The target was the lipoyl-binding domain of human mitochondrial glycine cleavage system H protein.

Target sequence (residues unprefixed below): IGTVGISNFAQEALGDVVYCSLPEVGTKLNKQDEFGALESVKAASELYSPLSGEVTEINEALAENPGLVNKSCYEDGWLIKMT

Starting antibody Fv (heavy chain H: and light chain L:, each numbered sequentially): VH: QVQLVQSGAEVKKPGASVKVSCKASGYTFTSYLINWMRQAPGQGLEWMGWIYPANGATKYADKFQGRVTFTLDTSISTAYMELSRLRSDDTAVYYCARQMKTARVFDYWGQGTLVTVSS VL: DVVMTQSPLSLPVTLGQPASISCRSSQSLVGEYDNQQLHWYLQKPGQSPQLLIYKASNRASGVPDRFSGSGSGTDFTLKISRVEAEDVGVYYCMQNIDVQRTFGQGTKLEIK

This is the structural model for those sequences.
């Protein structure tokens, strides 16, 4: 089980994230497949899987609190977990 | 079945405001952005911005900043677009569309709402 | 804003023949992992636009395989291998490399 998020550099480049789309649990991903997106006032970014595997969990807190990606990118701002 | 149903045609005078509704069904309304576009008669498409039903966040296209406001009534899965200080060149068909979770493209569109601005 | 220029603006085609529509952007549309942030919509007469191709070459759900997209950077092409009567309408390219989406002016495909 691996946890996928974005780096501190990436969240700084995006600015304040206000929207996050994430896949459904059970989605099968290949390395470099797009699995979601982030939007900010400043920029938008599509999210790509670093590895092949299956999504086992999504961060439900990001629906109403997408700014966790900025405030806590290595902790509470995680995106998906996958095998 | 995903469906976006918009309110009916409107005729307005210059200087007035118009509010167009977009009622969503067949999906989880709070999980997807709603984008707004318009199309003047005989012209192409123009993006106006988006609203996120989960938290009310908005982004307005630079051209419309200060004149357009997006709002929601999540209890009836409905998004609204209000355009103020109307002028004759605001005459257009206005569309709402759902943003797909990947590619940030618009997979389902409302049927469009004609707004006519004339004296 | 990123300017999208389509050609031709009007495209009369004989049924069963191929058609090709060009879209050029004022800036590169290359995103991460060489993904092209260029998409195609079709607006049939009297209808709302519908998604046809996303990320330059991926067909949307339900789109027949006679539609194909290609291109990279600033130059993109939509091809229809054999035009059918139901393909009549206006084709729009759209970019979303940044937050401001912009569309081309449209290419009207007609049967001659």
């Amino acid at each position: 089980i691996g946890t996928v998020g974005i780096s501190n550099f990436a969240q700084e480049a995006l600015g304040d994230v206000v929207y996050c789309s994430l896949p459904e649990v059970g989605t099968k991903l290949n390395k470099q497949d797009e699995f979601g997106a982030l939007e900010s006032v400043k920029a938008a970014s599509e999210l790509y899987s670093p590895l092949s595997g299956e999504v086992t969990e999504i961060n439900e807190a990001l629906a109403e609190n997408p700014g966790l990606v900025n405030k806590s990118c290595y902790e509470d701002g995680w995106l998906i977990k996958m095998t | 079945q995903v469906q976006l149903v918009q309110s009916g045609a409107e005729v307005k005078k210059p200087g007035a405001s118009v509010k167009v509704s977009c009622k969503a069904s067949g999906y989880t309304f709070t999980s997807y952005l709603i984008n707004w576009m318009r199309q003047a008669p005989g012209q192409g498409l123009e993006w106006m911005g988006w609203i996120y039903p989960a938290n009310g966040a908005t982004k307005y296209a630079d051209k419309f900043q200060g004149r357009v406001t997006f709002t929601l009534d999540t209890s009836i899965s409905t998004a609204y677009m209000e355009l103020s200080r109307l002028r004759s060149d605001d005459t257009a068909v206005y569309y709402c569309a759902r943003q797909m979770k990947t590619a940030r493209v618009f997979d389902y569109w409302g049927q469009g709402t004609l707004v006519t601005v004339s004296s | 804003d990123v300017v999208m220029t389509q050609s031709p603006l009007s495209l009369p085609v004989t049924l069963g023949q191929p058609a090709s529509i060009s879209c050029r952007s004022s800036q590169s549309l290359v995103g991460e992992y060489d993904n092209q942030q260029l998409h195609w919509y079709l607006q049939k007469p009297g209808q709302s636009p519908q998604l046809l191709i996303y990320k330059a070459s991926n067909r949307a759900s339900g789109v027949p395989d006679r539609f194909s997209g290609s291109g990279s950077g600033t130059d993109f092409t939509l091809k229809i291998s054999r035009v059918e009567a139901e393909d009549v309408g206006v084709y729009y390219c759209m970019q979303n490399i940044d937050v401001q989406r912009t569309f081309g002016q449209g290419t009207k495909l007609e049967i001659k």

Every gain or loss described here, like every structure, is a computational estimate rather than a measurement.

The first candidate combined H:A57N in CDR-H2 with H:A103P in CDR-H3 and outperformed the starting design in silico. H:Asn57 still rested against the target's Val18, and its amide added a hydrogen bond to that residue's backbone. H:Pro103, which has no backbone NH, lost alanine's hydrogen bond to Glu34. Either substitution could have supplied the gain, and both entered the template, the best design so far.

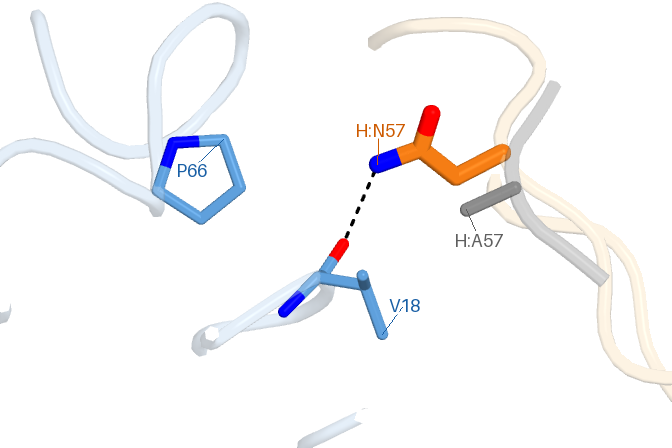
H:A57N near Val18 and Pro66, with the old side chain gray, the new one orange and target residues blue. Throughout, dashed lines are the polar contacts of just the one model drawn; the text goes by what most predictions agree on, which may be fewer bonds.

Pairing H:Y52L in CDR-H2 with L:Y33S in CDR-L1 gave a candidate that underperformed the template in silico. H:Leu52 kept contact with Tyr19 but lost tyrosine's packing on Ala63 and its hydrogen bond to the Cys20 backbone. L:Ser33 touched Tyr48 but no longer Gln32. The shorter side chains probably covered too little of the target.

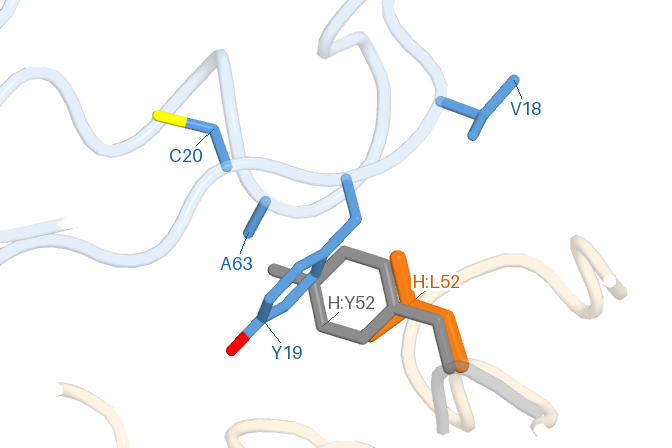
H:Y52L with the target's Val18, Tyr19, Cys20 and Ala63.

On its own, H:A54P in CDR-H2 underperformed in silico. Proline lay against Ala63 just as alanine had, while contacts elsewhere were both made and broken. Its rigid ring may have shifted the loop, but the contacts offered no clear explanation.

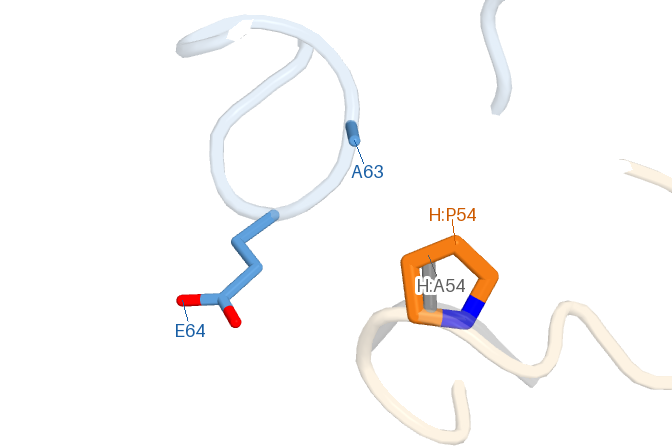
H:A54P beside the target's Ala63 and Glu64.

The CDR-L1 substitution L:E32G outperformed the template in silico and was carried forward. Where glutamate had leaned on Tyr48, glycine hydrogen-bonded to it through the binder's backbone. Glycine's flexibility may have allowed that geometry, and shedding a negative charge plausibly suited a surface bearing Glu34 and Glu46.

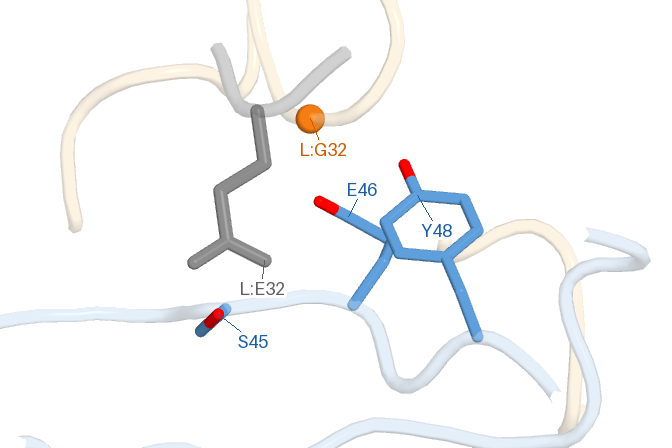
L:E32G with the target's Ser45, Glu46 and Tyr48.

In CDR-L3, L:V99Q plus L:R101K underperformed in silico. L:Gln99 preserved valine's packing on Lys42 and Ala43 and added hydrogen bonds to the backbones of Val41 and Lys42. L:Lys101, however, hardly reached Glu39, with which the longer arginine had formed a salt bridge. Losing that charge pair likely outweighed the new bonds.

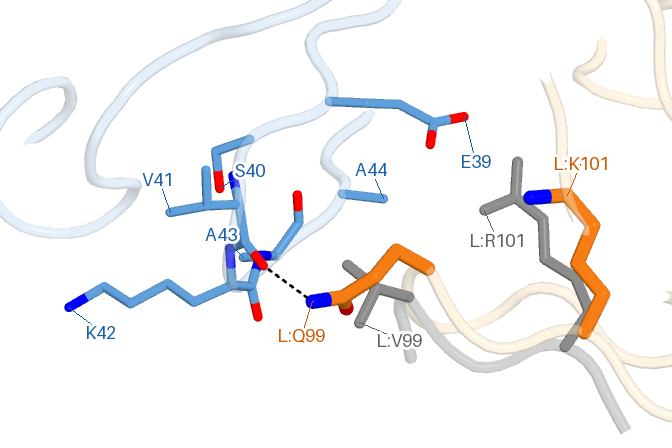
L:V99Q and L:R101K along the target stretch from Glu39 to Ala44.

A candidate carrying H:K101W and H:T102R in CDR-H3 underperformed by a wide margin in silico. H:Trp101 retained the main-chain bond to Ser21 and spread over Leu22, Pro23 and Phe35. H:Arg102 bonded to the backbone of Glu34 instead of its side chain and lost threonine's contact with Phe35. Nearby, H:Arg104 lost its salt bridge to Glu46, suggesting that the added bulk unsettled the loop.

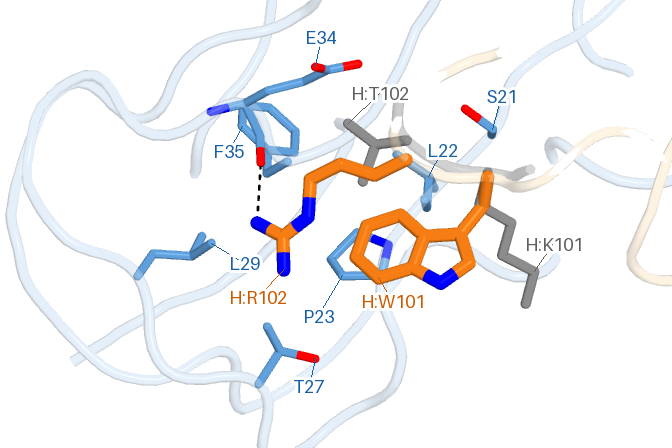
H:K101W and H:T102R with target residues including Ser21, Leu22, Pro23, Glu34 and Phe35.

H:L33F in CDR-H1, together with H:T102K, underperformed severely in silico. In the template, H:Leu33 had touched Tyr19, while H:Thr102 had hydrogen-bonded to Glu34 and nestled against it and Phe35. Both replacements were larger, so crowding was possible, but the complex could not be modelled reliably enough to read new contacts.

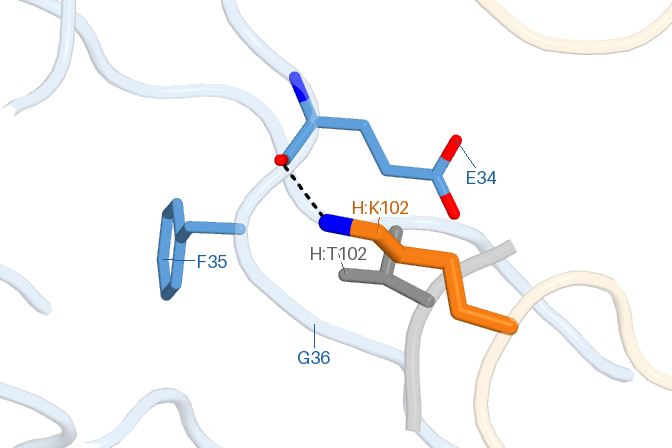
H:T102K with the target's Glu34, Phe35 and Gly36.

With L:Q37K in CDR-L1 as its only substitution, the next candidate underperformed in silico. Glutamine had only grazed Glu46 and Tyr48, whereas lysine formed salt bridges with Glu34 and Glu46. Meanwhile, H:Thr102 stopped packing against Glu34 and Phe35, and H:Trp50 against Tyr19. The charges were complementary, but the pairing apparently came at the expense of the heavy chain's fit.

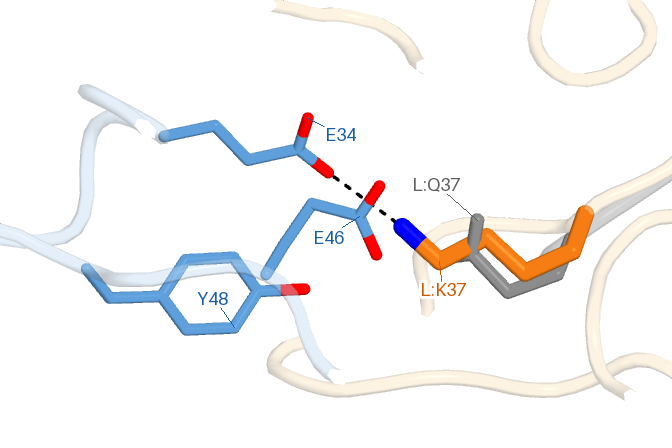
L:Q37K with the target's Glu34, Glu46 and Tyr48.

Combining H:K59W in CDR-H2 with L:Y33G produced a design that greatly underperformed in silico. H:Trp59 traded lysine's hydrogen bond to the Val41 backbone for nonpolar contact with Val18 and Val41. L:Gly33, with no ring to offer, lost Gln32 and scarcely met Tyr48. H:Trp50 also lost its contact with Val18 and its bond to Glu39, so the damage may have extended beyond the substituted sites.

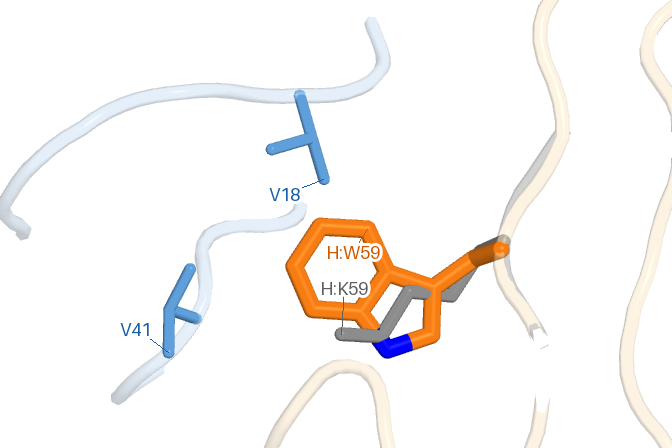
H:K59W near the target's Val18 and Val41, with the old binder laid onto the new pose.

The heavy-chain pair H:Y52I and H:K101S also underperformed sharply in silico. H:Ile52 touched Val18 and Tyr19 but gave up Ala63, as did neighbouring H:Ala54. H:Ser101 bonded to Ser21 through its side chain, where lysine had used its backbone. As with leucine earlier, an aliphatic residue may have been a poor stand-in for H:Tyr52, though neither was tested alone.

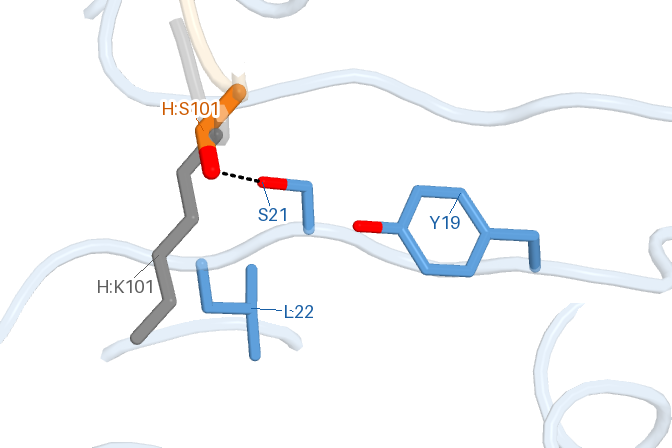
H:K101S beside the target's Tyr19, Ser21 and Leu22.

With H:N55W in CDR-H2 and H:R104L in CDR-H3, the design heavily underperformed the template in silico. H:Trp55 extended asparagine's contacts, packing against both Ala63 and Glu64 and bonding to their backbones. H:Leu104 still touched Ala37 but could not replace arginine's salt bridges to Glu39 and Glu46. Putting a hydrocarbon beside those carboxylates seemed the likelier cause.

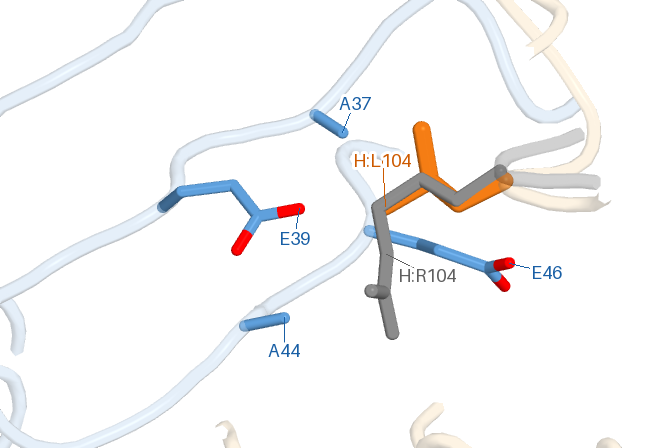
H:R104L among the target's Ala37, Glu39, Ala44 and Glu46.

Next came H:N57G with the reversion L:G32E, which together underperformed in silico. H:Gly57 lost asparagine's packing and hydrogen bond at Val18, leaving it without a lasting target contact. L:Glu32 returned to leaning on Tyr48 without the backbone bond. The earlier gain from glycine at that light-chain position suggested that the reversion bore at least part of the cost.

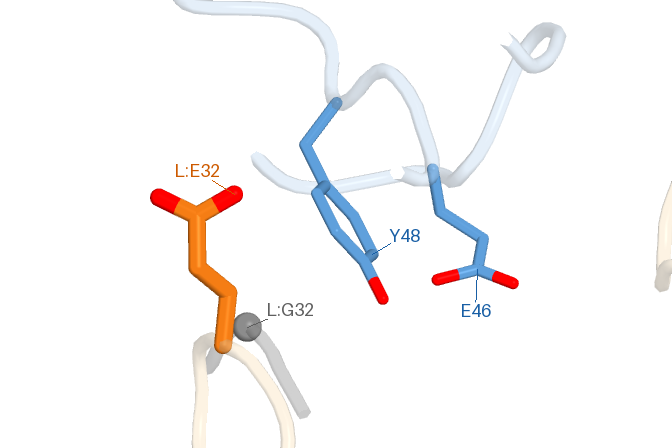
L:G32E near the target's Glu46 and Tyr48.

The adjacent substitutions H:T102Y and H:P103D underperformed by a large margin in silico. H:Tyr102 covered Glu34, Phe35 and Gly36 but lacked threonine's hydrogen bond to Glu34. H:Asp103 made a backbone bond to Glu34 that proline could not, yet placed its carboxylate close to both Glu34 and Glu46. Repulsion between these acids probably contributed.

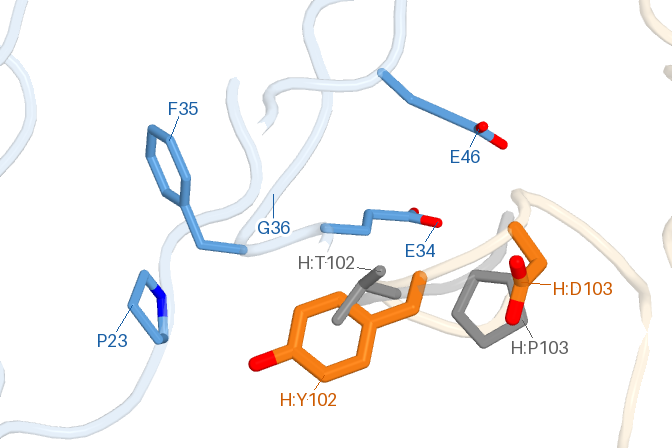
H:T102Y and H:P103D with the target's Pro23, Glu34, Phe35, Gly36 and Glu46.

When L:Q37K returned alongside H:L33A, the candidate slightly outperformed the template in silico, and both substitutions were kept. L:Lys37 again replaced glutamine's faint contacts with salt bridges to Glu34 and Glu46. H:Ala33 gave up most of leucine's contact with Tyr19, which gained a hydrogen bond from H:Gln99, and H:Thr102 picked up Gly36. Since the lysine alone had underperformed on the same template, H:L33A made the difference, perhaps by giving the heavy chain room to settle. Whether alanine would help without the lysine went untested.

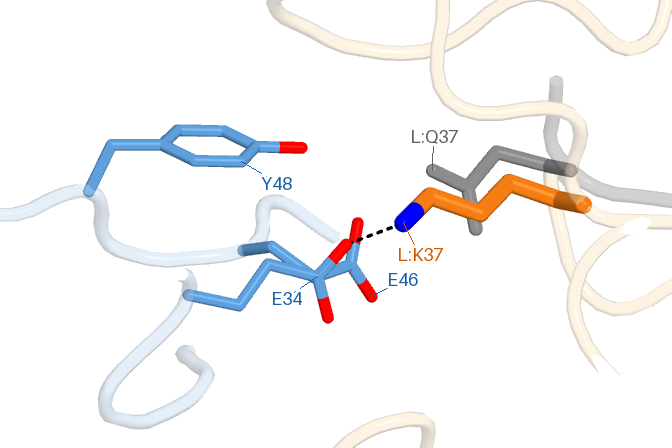
L:Q37K alongside the target's Glu34, Glu46 and Tyr48.

Against this new template, H:M100V with H:P103R in CDR-H3 underperformed in silico. H:Val100, like methionine, only brushed Tyr19. H:Arg103 formed backbone hydrogen bonds to Glu34 and Glu46, where proline had made little contact, but no salt bridge. H:Thr102 lost its bond to Glu34 and H:Arg104 its bridge to Glu46, so the newcomer may have competed with its neighbours for the same acids.

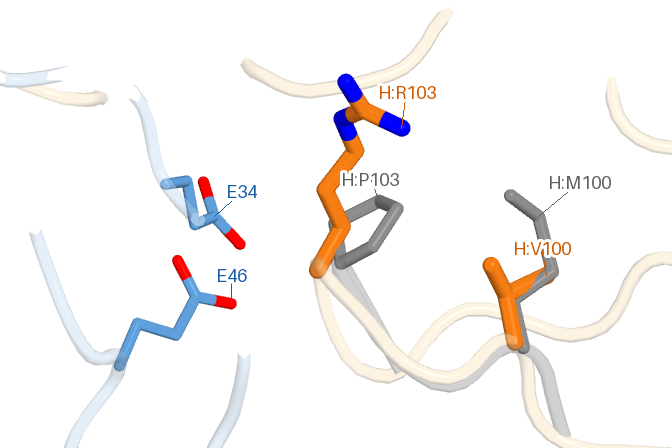
H:P103R and H:M100V with the target's Glu34 and Glu46.

In CDR-L1, a candidate with L:Y33S and L:N35L underperformed in silico. L:Ser33 stayed against Tyr48 and exchanged tyrosine's packing on Gln32 for a hydrogen bond. L:Leu35 pressed against Glu34 and Tyr48, which asparagine had only skimmed. The contacts did not clearly explain the decline, though losing the aromatic ring or shielding Glu34 from water could have been costly.

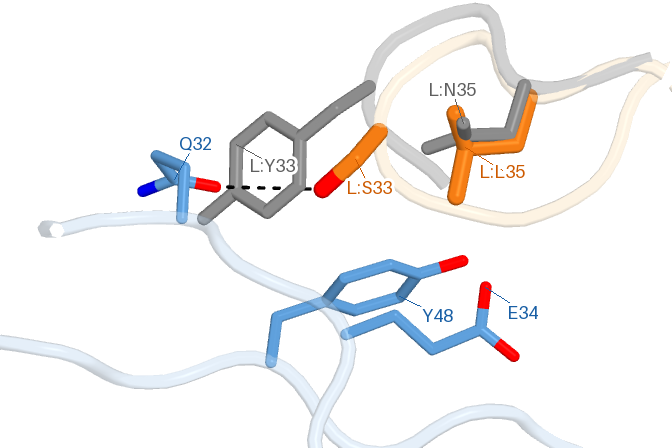
L:Y33S and L:N35L with the target's Gln32, Glu34 and Tyr48.

The best design overall carried H:L33A, H:A57N, H:A103P, L:E32G and L:Q37K. It far outperformed the starting antibody in silico, and its interface was predicted with confidence.

Final sequence: VH: QVQLVQSGAEVKKPGASVKVSCKASGYTFTSYAINWMRQAPGQGLEWMGWIYPANGNTKYADKFQGRVTFTLDTSISTAYMELSRLRSDDTAVYYCARQMKTPRVFDYWGQGTLVTVSS VL: DVVMTQSPLSLPVTLGQPASISCRSSQSLVGGYDNQKLHWYLQKPGQSPQLLIYKASNRASGVPDRFSGSGSGTDFTLKISRVEAEDVGVYYCMQNIDVQRTFGQGTKLEIK

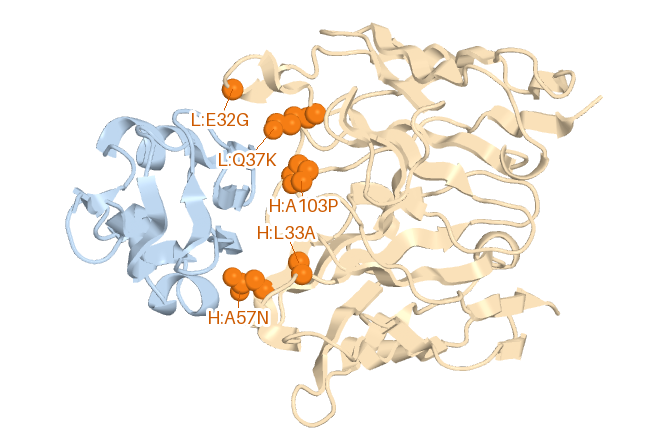
The whole final complex, with the target pale blue, the binder pale orange and side chains that differ from the start as orange spheres.

Against this target, the predictions favored well-placed positive charge facing Glu34, Glu39 and Glu46. H:Arg104 bridged Glu39 and Glu46, L:Arg101 paired with Glu39, and L:Lys55 with Glu34. L:Lys37 joined this network, but came out ahead only in the company of the small H:Ala33.

Around those charges, they favored aromatic rings: H:Trp50 and H:Tyr52 against Tyr19, and L:Tyr33 across Gln32 and Tyr48. Polar H:Asn57 and H:Lys59 reached the target's backbone at Val18 and Val41, flexible L:Gly32 bonded to Tyr48, and compact H:Thr102 fitted against Glu34. Most of these preferences rested on paired substitutions or modelled contacts alone, so they remain inferences.

The predictions disfavored candidates that put an acid beside the target's glutamates, removed a bridging arginine, trimmed H:Tyr52 or L:Tyr33, or enlarged H:Thr102. Extra positive charge was not enough in itself, and new contacts tended not to pay when they displaced existing ones.